Changing a nanobody's interface with 7,8-dihydroneopterin aldolase

The nanobody covers a largely helical surface of 7,8-dihydroneopterin aldolase, an enzyme of folate synthesis. Small and aliphatic side chains on the helices lie among polar and charged ones, with neighbouring loops completing the site.

Target sequence: MSDTVLIKDLLIRGIIGIHDWEREKKQDILINVQMEADLQPAGQSDDFNDAVDYRAVAKAIISLVETSEFFLVEKMAEEIAAICLQNPKVDVARVRVEKPGAVRFSRSVGVEVERRRG

Starting nanobody: EVQLVESGGGLVQPGGSLRLSCAASDYTSKIFAFGWYRQAPGKGREFVAAIIVGDVTFYADSVKGRFTISRDNSKNTVYLQMNSLRAEDTAVYYCAARRRGSAEYDYWGQGTQVTVSS

The predicted pose of the binder on its target:
Amino acid sequence: MSDTVLIKDLLIRGIIGIHDWEREKKQDILINVQMEADLQPAGQSDDFNDAVDYRAVAKAIISLVETSEFFLVEKMAEEIAAICLQNPKVDVARVRVEKPGAVRFSRSVGVEVERRRG
Amino acid sequence: EVQLVESGGGLVQPGGSLRLSCAASDYTSKIFAFGWYRQAPGKGREFVAAIIVGDVTFYADSVKGRFTISRDNSKNTVYLQMNSLRAEDTAVYYCAARRRGSAEYDYWGQGTQVTVSS
Repeated sequence: MSDTVLIKDLLIRGIIGIHDWEREKKQDILINVQMEADLQPAGQSDDFNDAVDYRAVAKAIISLVETSEFFLVEKMAEEIAAICLQNPKVDVARVRVEKPGAVRFSRSVGVEVERRRG
Repeated sequence: EVQLVESGGGLVQPGGSLRLSCAASDYTSKIFAFGWYRQAPGKGREFVAAIIVGDVTFYADSVKGRFTISRDNSKNTVYLQMNSLRAEDTAVYYCAARRRGSAEYDYWGQGTQVTVSS
């Protein structure tokens, strides 16, 4: 029972996968993030300094994905979780990374990981 | 391997400013984050600031608005501009680096002493 900050359906073009064509060509990568943090201070104060800066987190995720050439969605998910947890207000990061249309007849395939501070 | 050397520490009066530098010997694109940590006598090592992919920055609440982390890739150097210094900022300041894919900061400098007298 924890408050969460959401980044929903962040869609970025990037290099991901083990096949030769995947190394040469960007594809859609769909990212969903849930960050557990205590949101009550920001909710009481209405002061941005008390909030999780989700725009900063999203900016870092976009930069990571656009400049990376990971082989595995698992590794990308680990790195995105690390970005979230670099924010000292975030206690738990849940990250889902999907490749839309990567498998015939499926909408997407991917992984979801949960990582916590400490 | 990345080697980190801090400089710029010293004695300063309350309200004063210092700029710490961290020279990195192997400033490659494989570095995920640079960070500054500090340790006051008798206390554990405390997070101060980080600069990660996309030049996104995070700060501890205790230094936000007073300290600014930055980097200059052409000089392979990370900086911490410390303004409005207080006695409570007295500590040994460590530069740290974290490789992509690492769960923790792997590389640490030897530290530089900052003393705010009064």

Every gain, loss or lack of change described here is a computed estimate, as is every structure, and none is a measurement. Each step applies one or more swaps to the working design, the best nanobody so far. Residues are numbered sequentially along each chain, not by an antibody scheme, and all swaps are in the binder.

1. G101P, in CDR3, sharply reduces predicted binding. The glycine's backbone hydrogen-bonds to target K75 and E79, whereas the variant has no reliable pose on the target. Proline lacks an amide hydrogen and restricts the backbone, either of which could upset this arrangement. The starting sequence remains the working design.

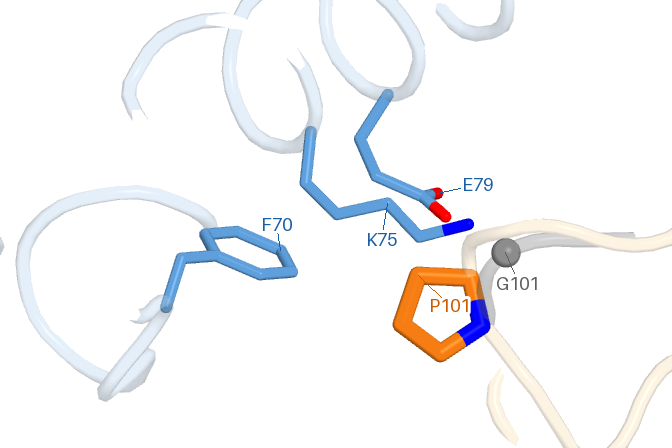
G101P is laid onto the earlier pose, with the old residue gray, the new one orange, and target F70, K75 and E79 blue. The close-ups each come from a single predicted structure, whose polar contacts are dashed; some don't hold up in repeat predictions, and the text doesn't count them.

2. With G54D, R100L and E104G, predicted affinity is far lower. Beforehand, binder G54 in CDR2 makes a backbone hydrogen bond to target S63, while binder R100 only grazes the surface and E104 has no lasting contact. The variant cannot be placed confidently. Aspartate may crowd the space beside the helix, but its effect is not separable from the others.

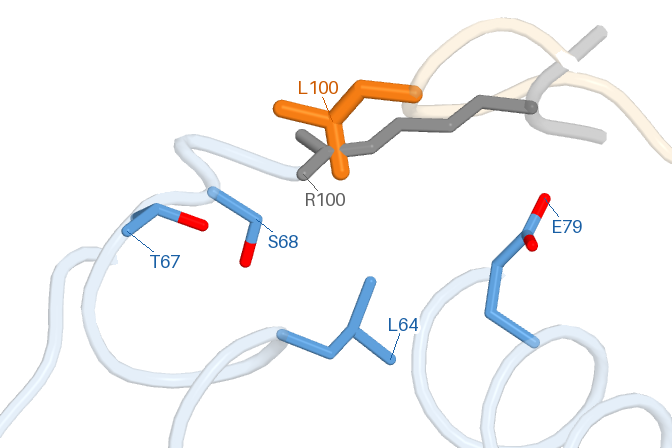
R100L is shown with target L64, T67, S68 and E79.

3. G54S, F58T and Y105L greatly reduce predicted binding. In the working design, binder F58 rests against target V57, Q86 and N87, and binder Y105 hydrogen-bonds to that same glutamine. Threonine offers much less nonpolar surface, leucine has no hydroxyl, and serine alters the glycine that bonds to target S63. Any of these could explain why no dependable pose emerges.

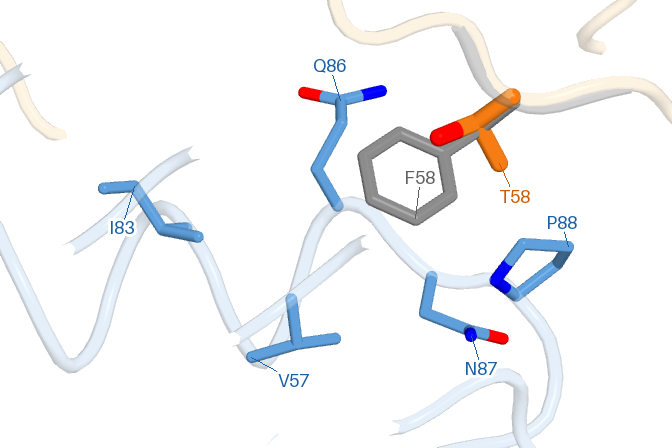
F58T is overlaid on the earlier pose beside target V57, I83, Q86, N87 and P88.

4. Combining A50Y, V56M and F58Q gives much lower predicted affinity. Binder A50 originally touches target Q86, and binder V56 fits against target A56, K59 and A60. Both become larger while the ring at binder position 58 becomes a polar amide. This plausibly spoils a close nonpolar fit, although the variant's placement is too uncertain to show how.

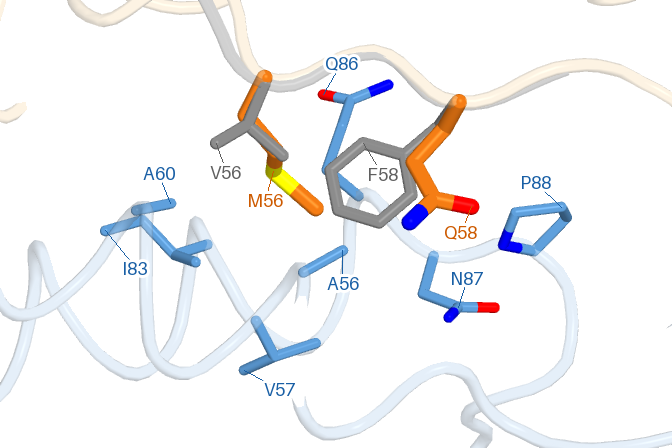
V56M and F58Q are superimposed on the earlier pose near target A56, V57, A60 and Q86.

5. R100L alone leaves predicted binding essentially unchanged. The arginine only brushes target L64, T67, S68 and E79. Leucine settles against target F70 and E79, while binder F32 loses its packing with target A82, so gain and loss may cancel. The swap is not kept, but it suggests that R100L alone does not explain step 2.

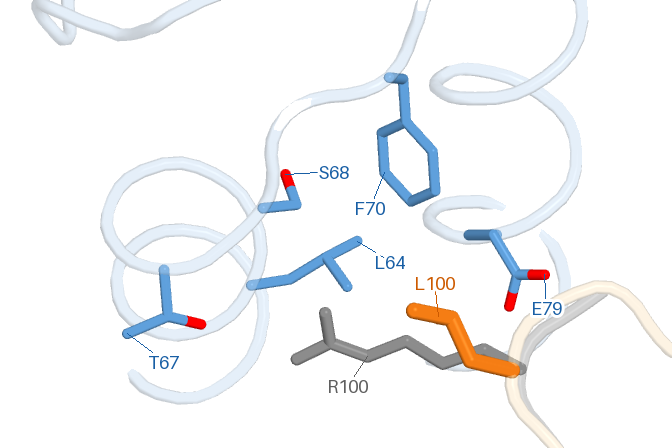
R100L appears among target L64, T67, S68, F70 and E79.

6. After A50L, I52L and R100Y, predicted binding is strongly reduced. Binder I52 had nestled against target A60 and I83, and binder A50 against target Q86. No trustworthy pose remains to identify the responsible swap. Even isoleucine to leucine moves a branch point, which can matter in a close fit.

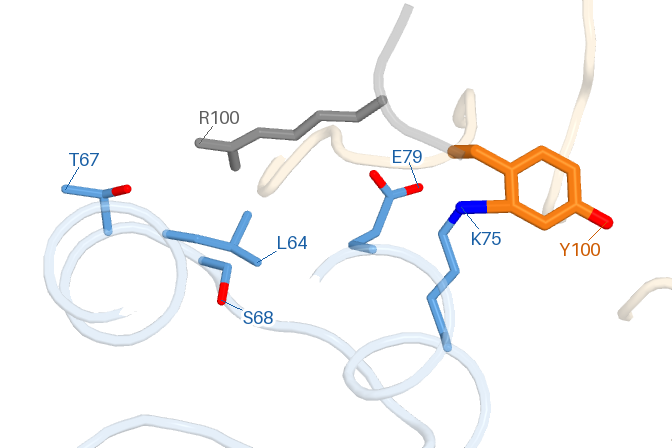
R100Y is drawn with target L64, T67, S68, K75 and E79.

7. F32K, G54L and R98T lower predicted affinity steeply. The swaps remove the CDR1 ring lying on target A82 and I83, add bulk at the glycine bonded to target S63, and shorten an arginine that skims target A82 and Q86. The new contacts cannot be assigned with confidence, and a joint result says little about each swap separately.

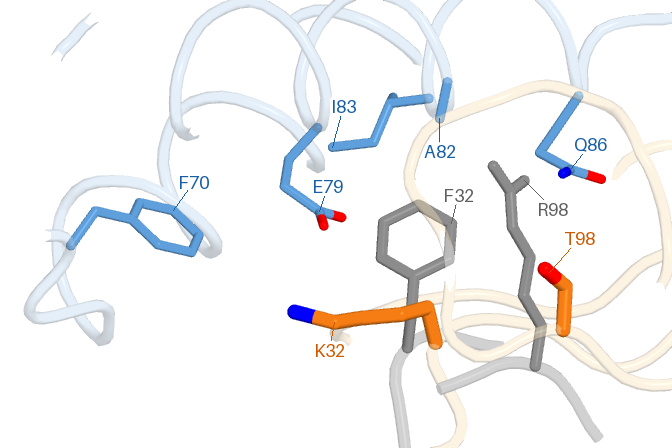
F32K and R98T are shown near target F70, E79, A82, I83 and Q86.

8. Making V53F, G101H and Y105R reduces predicted binding by a wide margin. Binder V53 sits against target A60, S63 and L64, where a phenyl ring may be too large. The other swaps alter residues that hydrogen-bond to target K75, E79 and Q86. With no settled pose, these remain possible causes only.

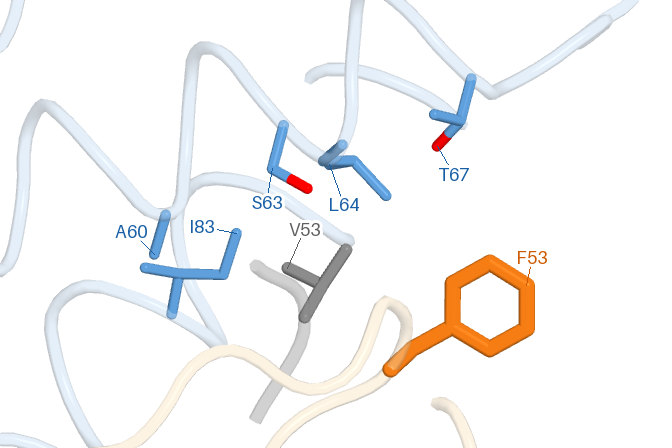
V53F is seen beside target A60, S63, L64, T67 and I83.

9. F32L improves predicted binding. Phenylalanine lay against target A82 and I83, whereas leucine leans on target E79, and binder A50 loses its packing with target Q86. A smaller, more flexible side chain may sit more comfortably against this helix, though the contacts alone do not explain the gain. F32L enters the working design.

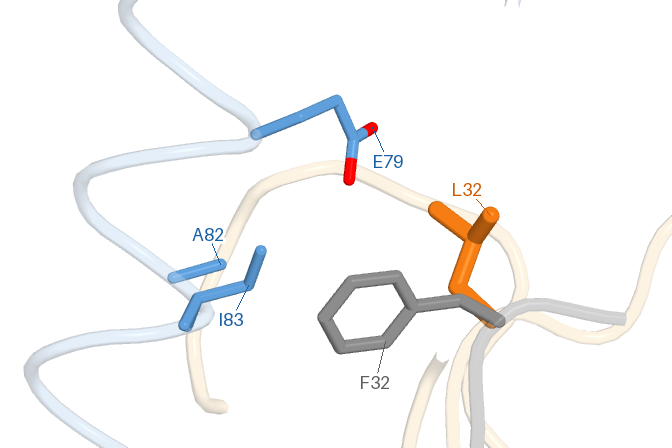
F32L is shown with target E79, A82 and I83.

10. With F58I, G101R and E104H, predicted affinity is much lower. Binder F58 had spanned target V57, Q86, N87 and P88, the backbone of binder G101 had bonded to target E79, and binder E104 had scarcely reached target G118. The variant finds no convincing pose. Losing the broad ring or enlarging the glycine seems the likelier cause, but neither is isolated.

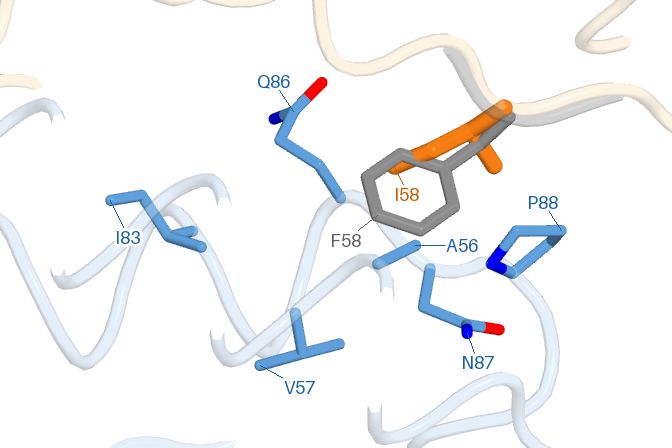
F58I is laid over the earlier pose among target V57, Q86, N87 and P88.

11. L32K yields higher predicted affinity. Lysine keeps the packing against target E79 and adds a salt bridge to it. That attraction apparently outweighs both the nearby positive charge of target K75 and the loss of the backbone hydrogen bond from binder G101 to target E79. The working design now carries K32, a residue also present in step 7, which shows how companion swaps can hide a useful one.

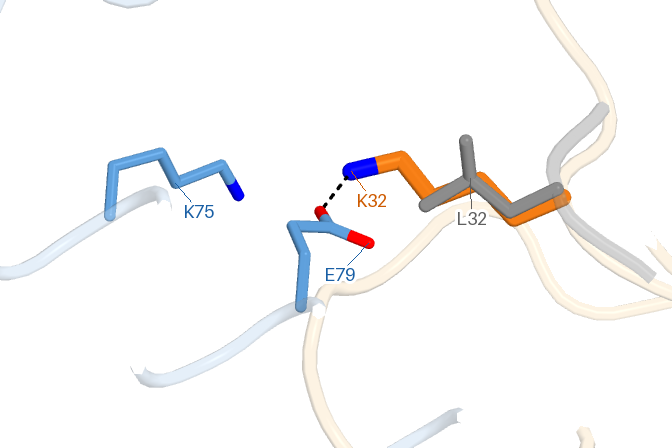
L32K is drawn alongside target K75 and E79.

12. K32L, S102G and A103L together reduce predicted binding. Position 32 gives up its salt bridge and only just reaches target E79, while position 102 stays in marginal contact with target A82. Binder L103 keeps alanine's packing with target L85 and adds target R115, but loses a backbone hydrogen bond to target Q86. Binder A50 regains its packing with target Q86 and binder G101 its bond to target E79, apparently without making up the difference. The working design keeps K32.

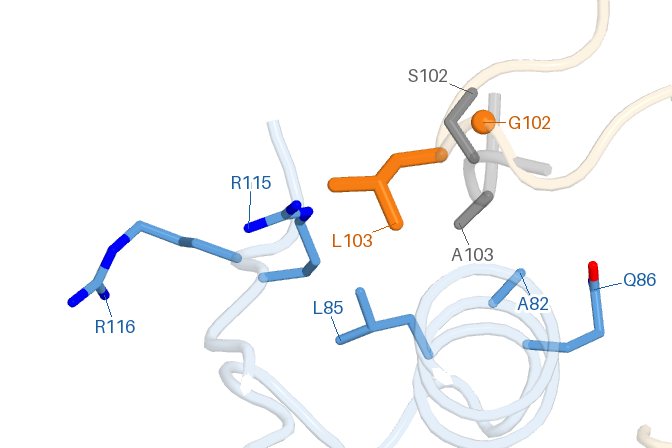
A103L and S102G appear with target A82, L85, Q86, R115 and R116.

13. K32L, R98L and A103L together improve predicted binding. Binder L32 trades the salt bridge for packing against target I83, and binder L103 lies on target A82 and R115 in place of alanine's contacts with target L85 and Q86. Binder L98, like the arginine before it, makes only glancing contact. Meanwhile binder R100 gains a hydrogen bond to target S68, along with packing and a salt bridge to target E79. Removing two positive side chains near that glutamate may free it to pair with R100. The contrast with step 12 points to R98L, retention of S102, or both. All three swaps are carried forward.

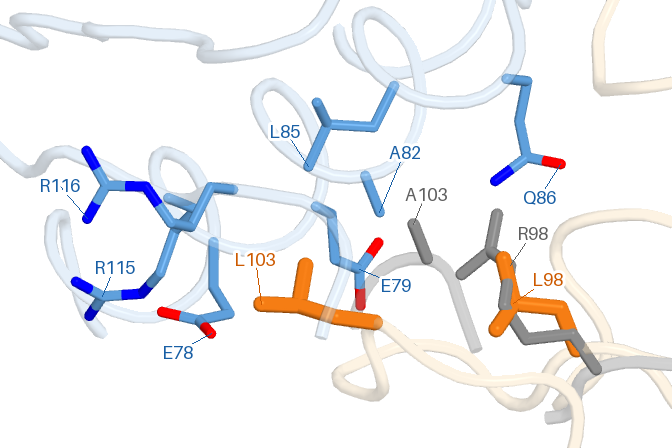
A103L and R98L are shown near target E79, A82, L85, Q86 and R115.

14. K30S, F34Y and S102L leave predicted affinity about level. Binder positions 30 and 34 have no persistent target contact before or after, and position 102 still only grazes target A82. Binder L32 gains packing with that alanine, to no evident benefit. None of the swaps is retained.

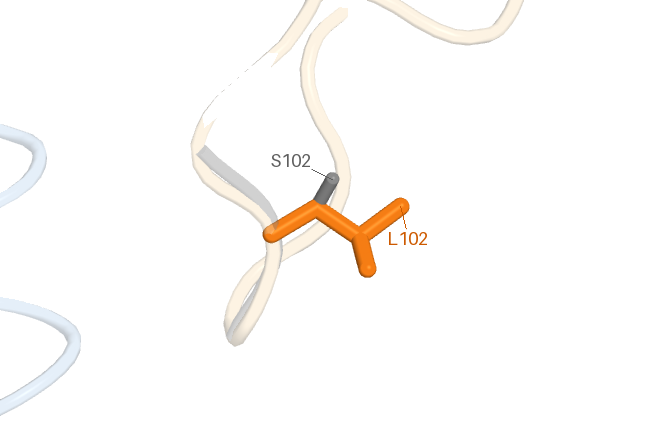
S102L is shown with no target residue close enough to draw.

15. With F34Y by itself, predicted binding is effectively unchanged. Neither ring makes steady contact with the target, so the added hydroxyl presumably has no partner across the interface. The working design keeps F34.

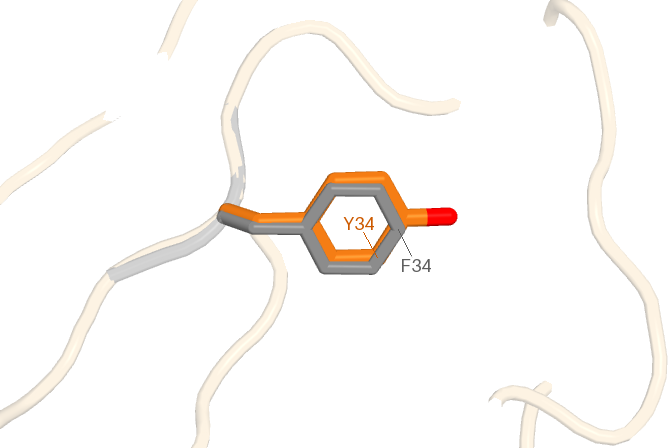
F34Y appears without any target residue near enough to include.

16. V56W, L98N and G101Y make predicted affinity far lower. Binder V56 had fitted against target A56, K59 and A60, while binder L98 and G101 lay lightly on the surface, the glycine near target K75, E78 and E79. The variant has no credible pose. Large rings at two compact positions may cause crowding, and a cost from the asparagine cannot be excluded.

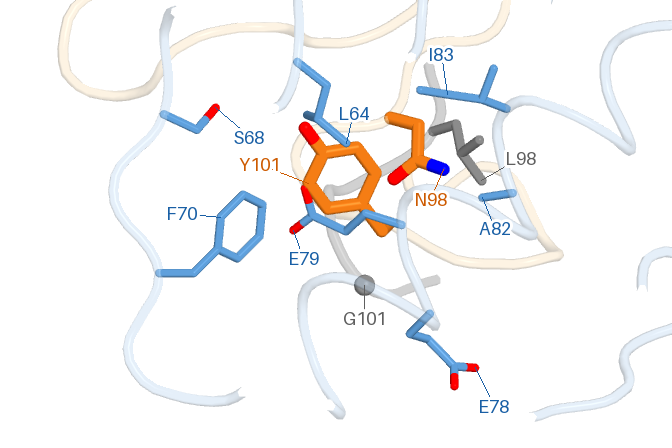
G101Y and L98N are overlaid on the earlier pose near target F70, E78, E79, A82 and I83.

17. R100L, applied to the current working design, greatly reduces predicted binding. Leucine lies against target F70 and E79 as in step 5, but this time it replaces an arginine with a hydrogen bond to target S68 and a salt bridge to target E79. Binder I52 also loses its packing with target I83, although binder L32, V53 and G101 gain contacts. The likely lesson is that replacing arginine costs little when it is loosely placed and a great deal once it has polar partners. R100 stays.

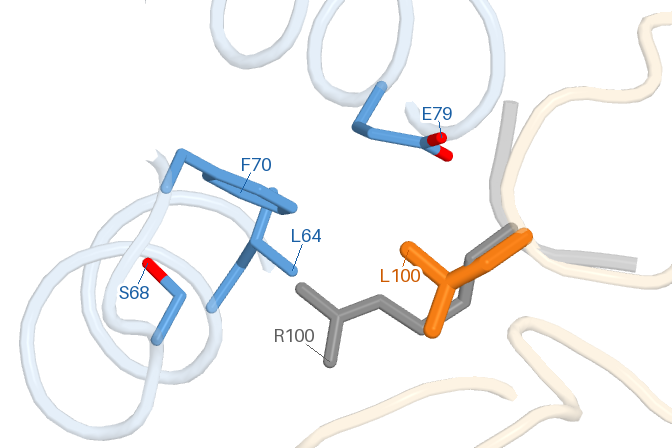
R100L is pictured with target L64, S68, F70 and E79.

18. Following Y59F, E104I and Y105V, predicted affinity is sharply lower. Binder positions 59 and 104 keep their faint contacts with target P88 and G118, respectively. Binder Y105 had both packed against and hydrogen-bonded to target Q86, whereas valine makes no lasting contact. That loss is the most plausible cause, though it is not tested alone, and new packing between binder L32 and target A82 does not offset it.

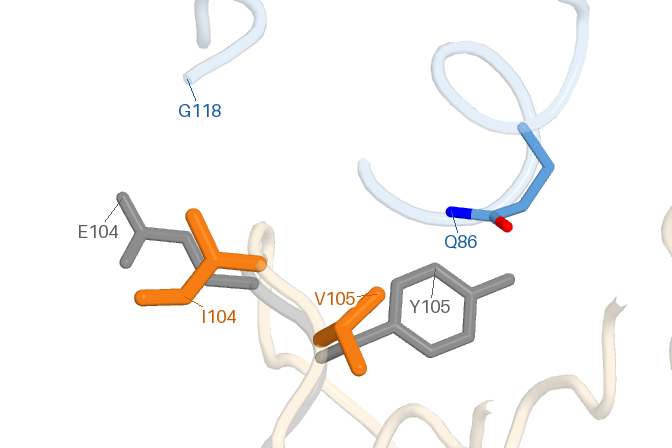
Y105V and E104I are drawn with target Q86 and G118.

19. I52A, G54I and R100P reduce predicted binding severely. Alanine shortens a side chain that reached target A60, I83 and Q86, and isoleucine adds bulk near target K59 and S63. Proline cannot supply the arginine's polar bonds to target S68 and E79. No reliable pose is available to separate these effects, and the swaps are dropped.

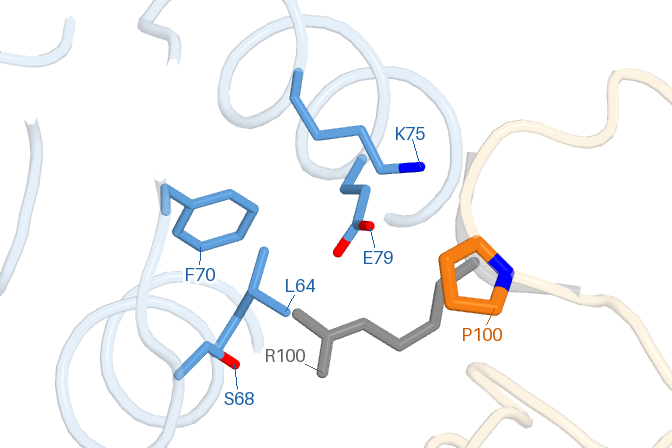
R100P is superimposed on the earlier pose beside target L64, S68, F70, K75 and E79.

The best design overall is the one from step 13, which differs from the start by F32L, R98L and A103L. Its predicted affinity is far higher than the starting nanobody's, and its interface is modelled with confidence.

Final nanobody: EVQLVESGGGLVQPGGSLRLSCAASDYTSKILAFGWYRQAPGKGREFVAAIIVGDVTFYADSVKGRFTISRDNSKNTVYLQMNSLRAEDTAVYYCAALRRGSLEYDYWGQGTQVTVSS

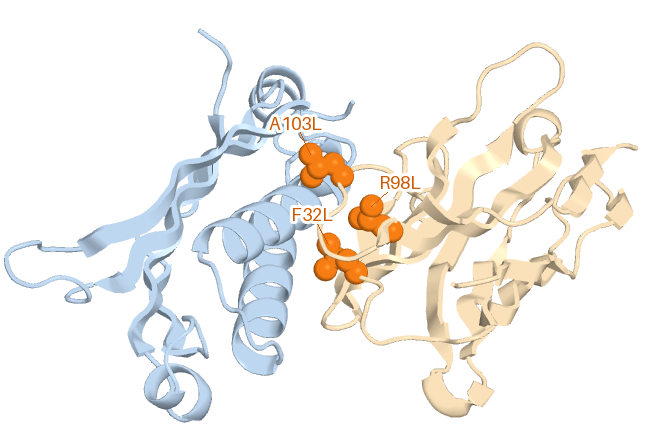
The whole final complex shows the target in pale blue and the binder in pale orange, with the side chains from F32L, R98L and A103L as orange spheres.

The predictions favor a binder that lays closely fitted nonpolar side chains across this target's helices. In CDR2, the branched I52, V53 and V56 surround target A60, and the aromatic F58 reaches from target A56 and V57 to Q86, N87 and P88. The binder framework adds F47 against target P88 and a salt bridge from D61 to target K89. At binder position 32, leucine or lysine is preferred to phenylalanine, and the best combination has leucines at 32, 98 and 103.

Around this packing, the predictions favor a positive partner for target E79, supplied in the end by binder R100, and a side chain that can both pack against and hydrogen-bond to target Q86, as binder Y105 does. They disfavor proline at binder position 101 and leucine in place of an engaged R100. Every variant that replaces binder G54, G101 or Y105, or reshapes the nonpolar CDR2 residues, has much lower predicted binding, so these are best preserved, although most of that evidence comes from combined swaps. The swaps tried at binder positions 30, 34 and 102, which have little or no target contact, offer no predicted gain.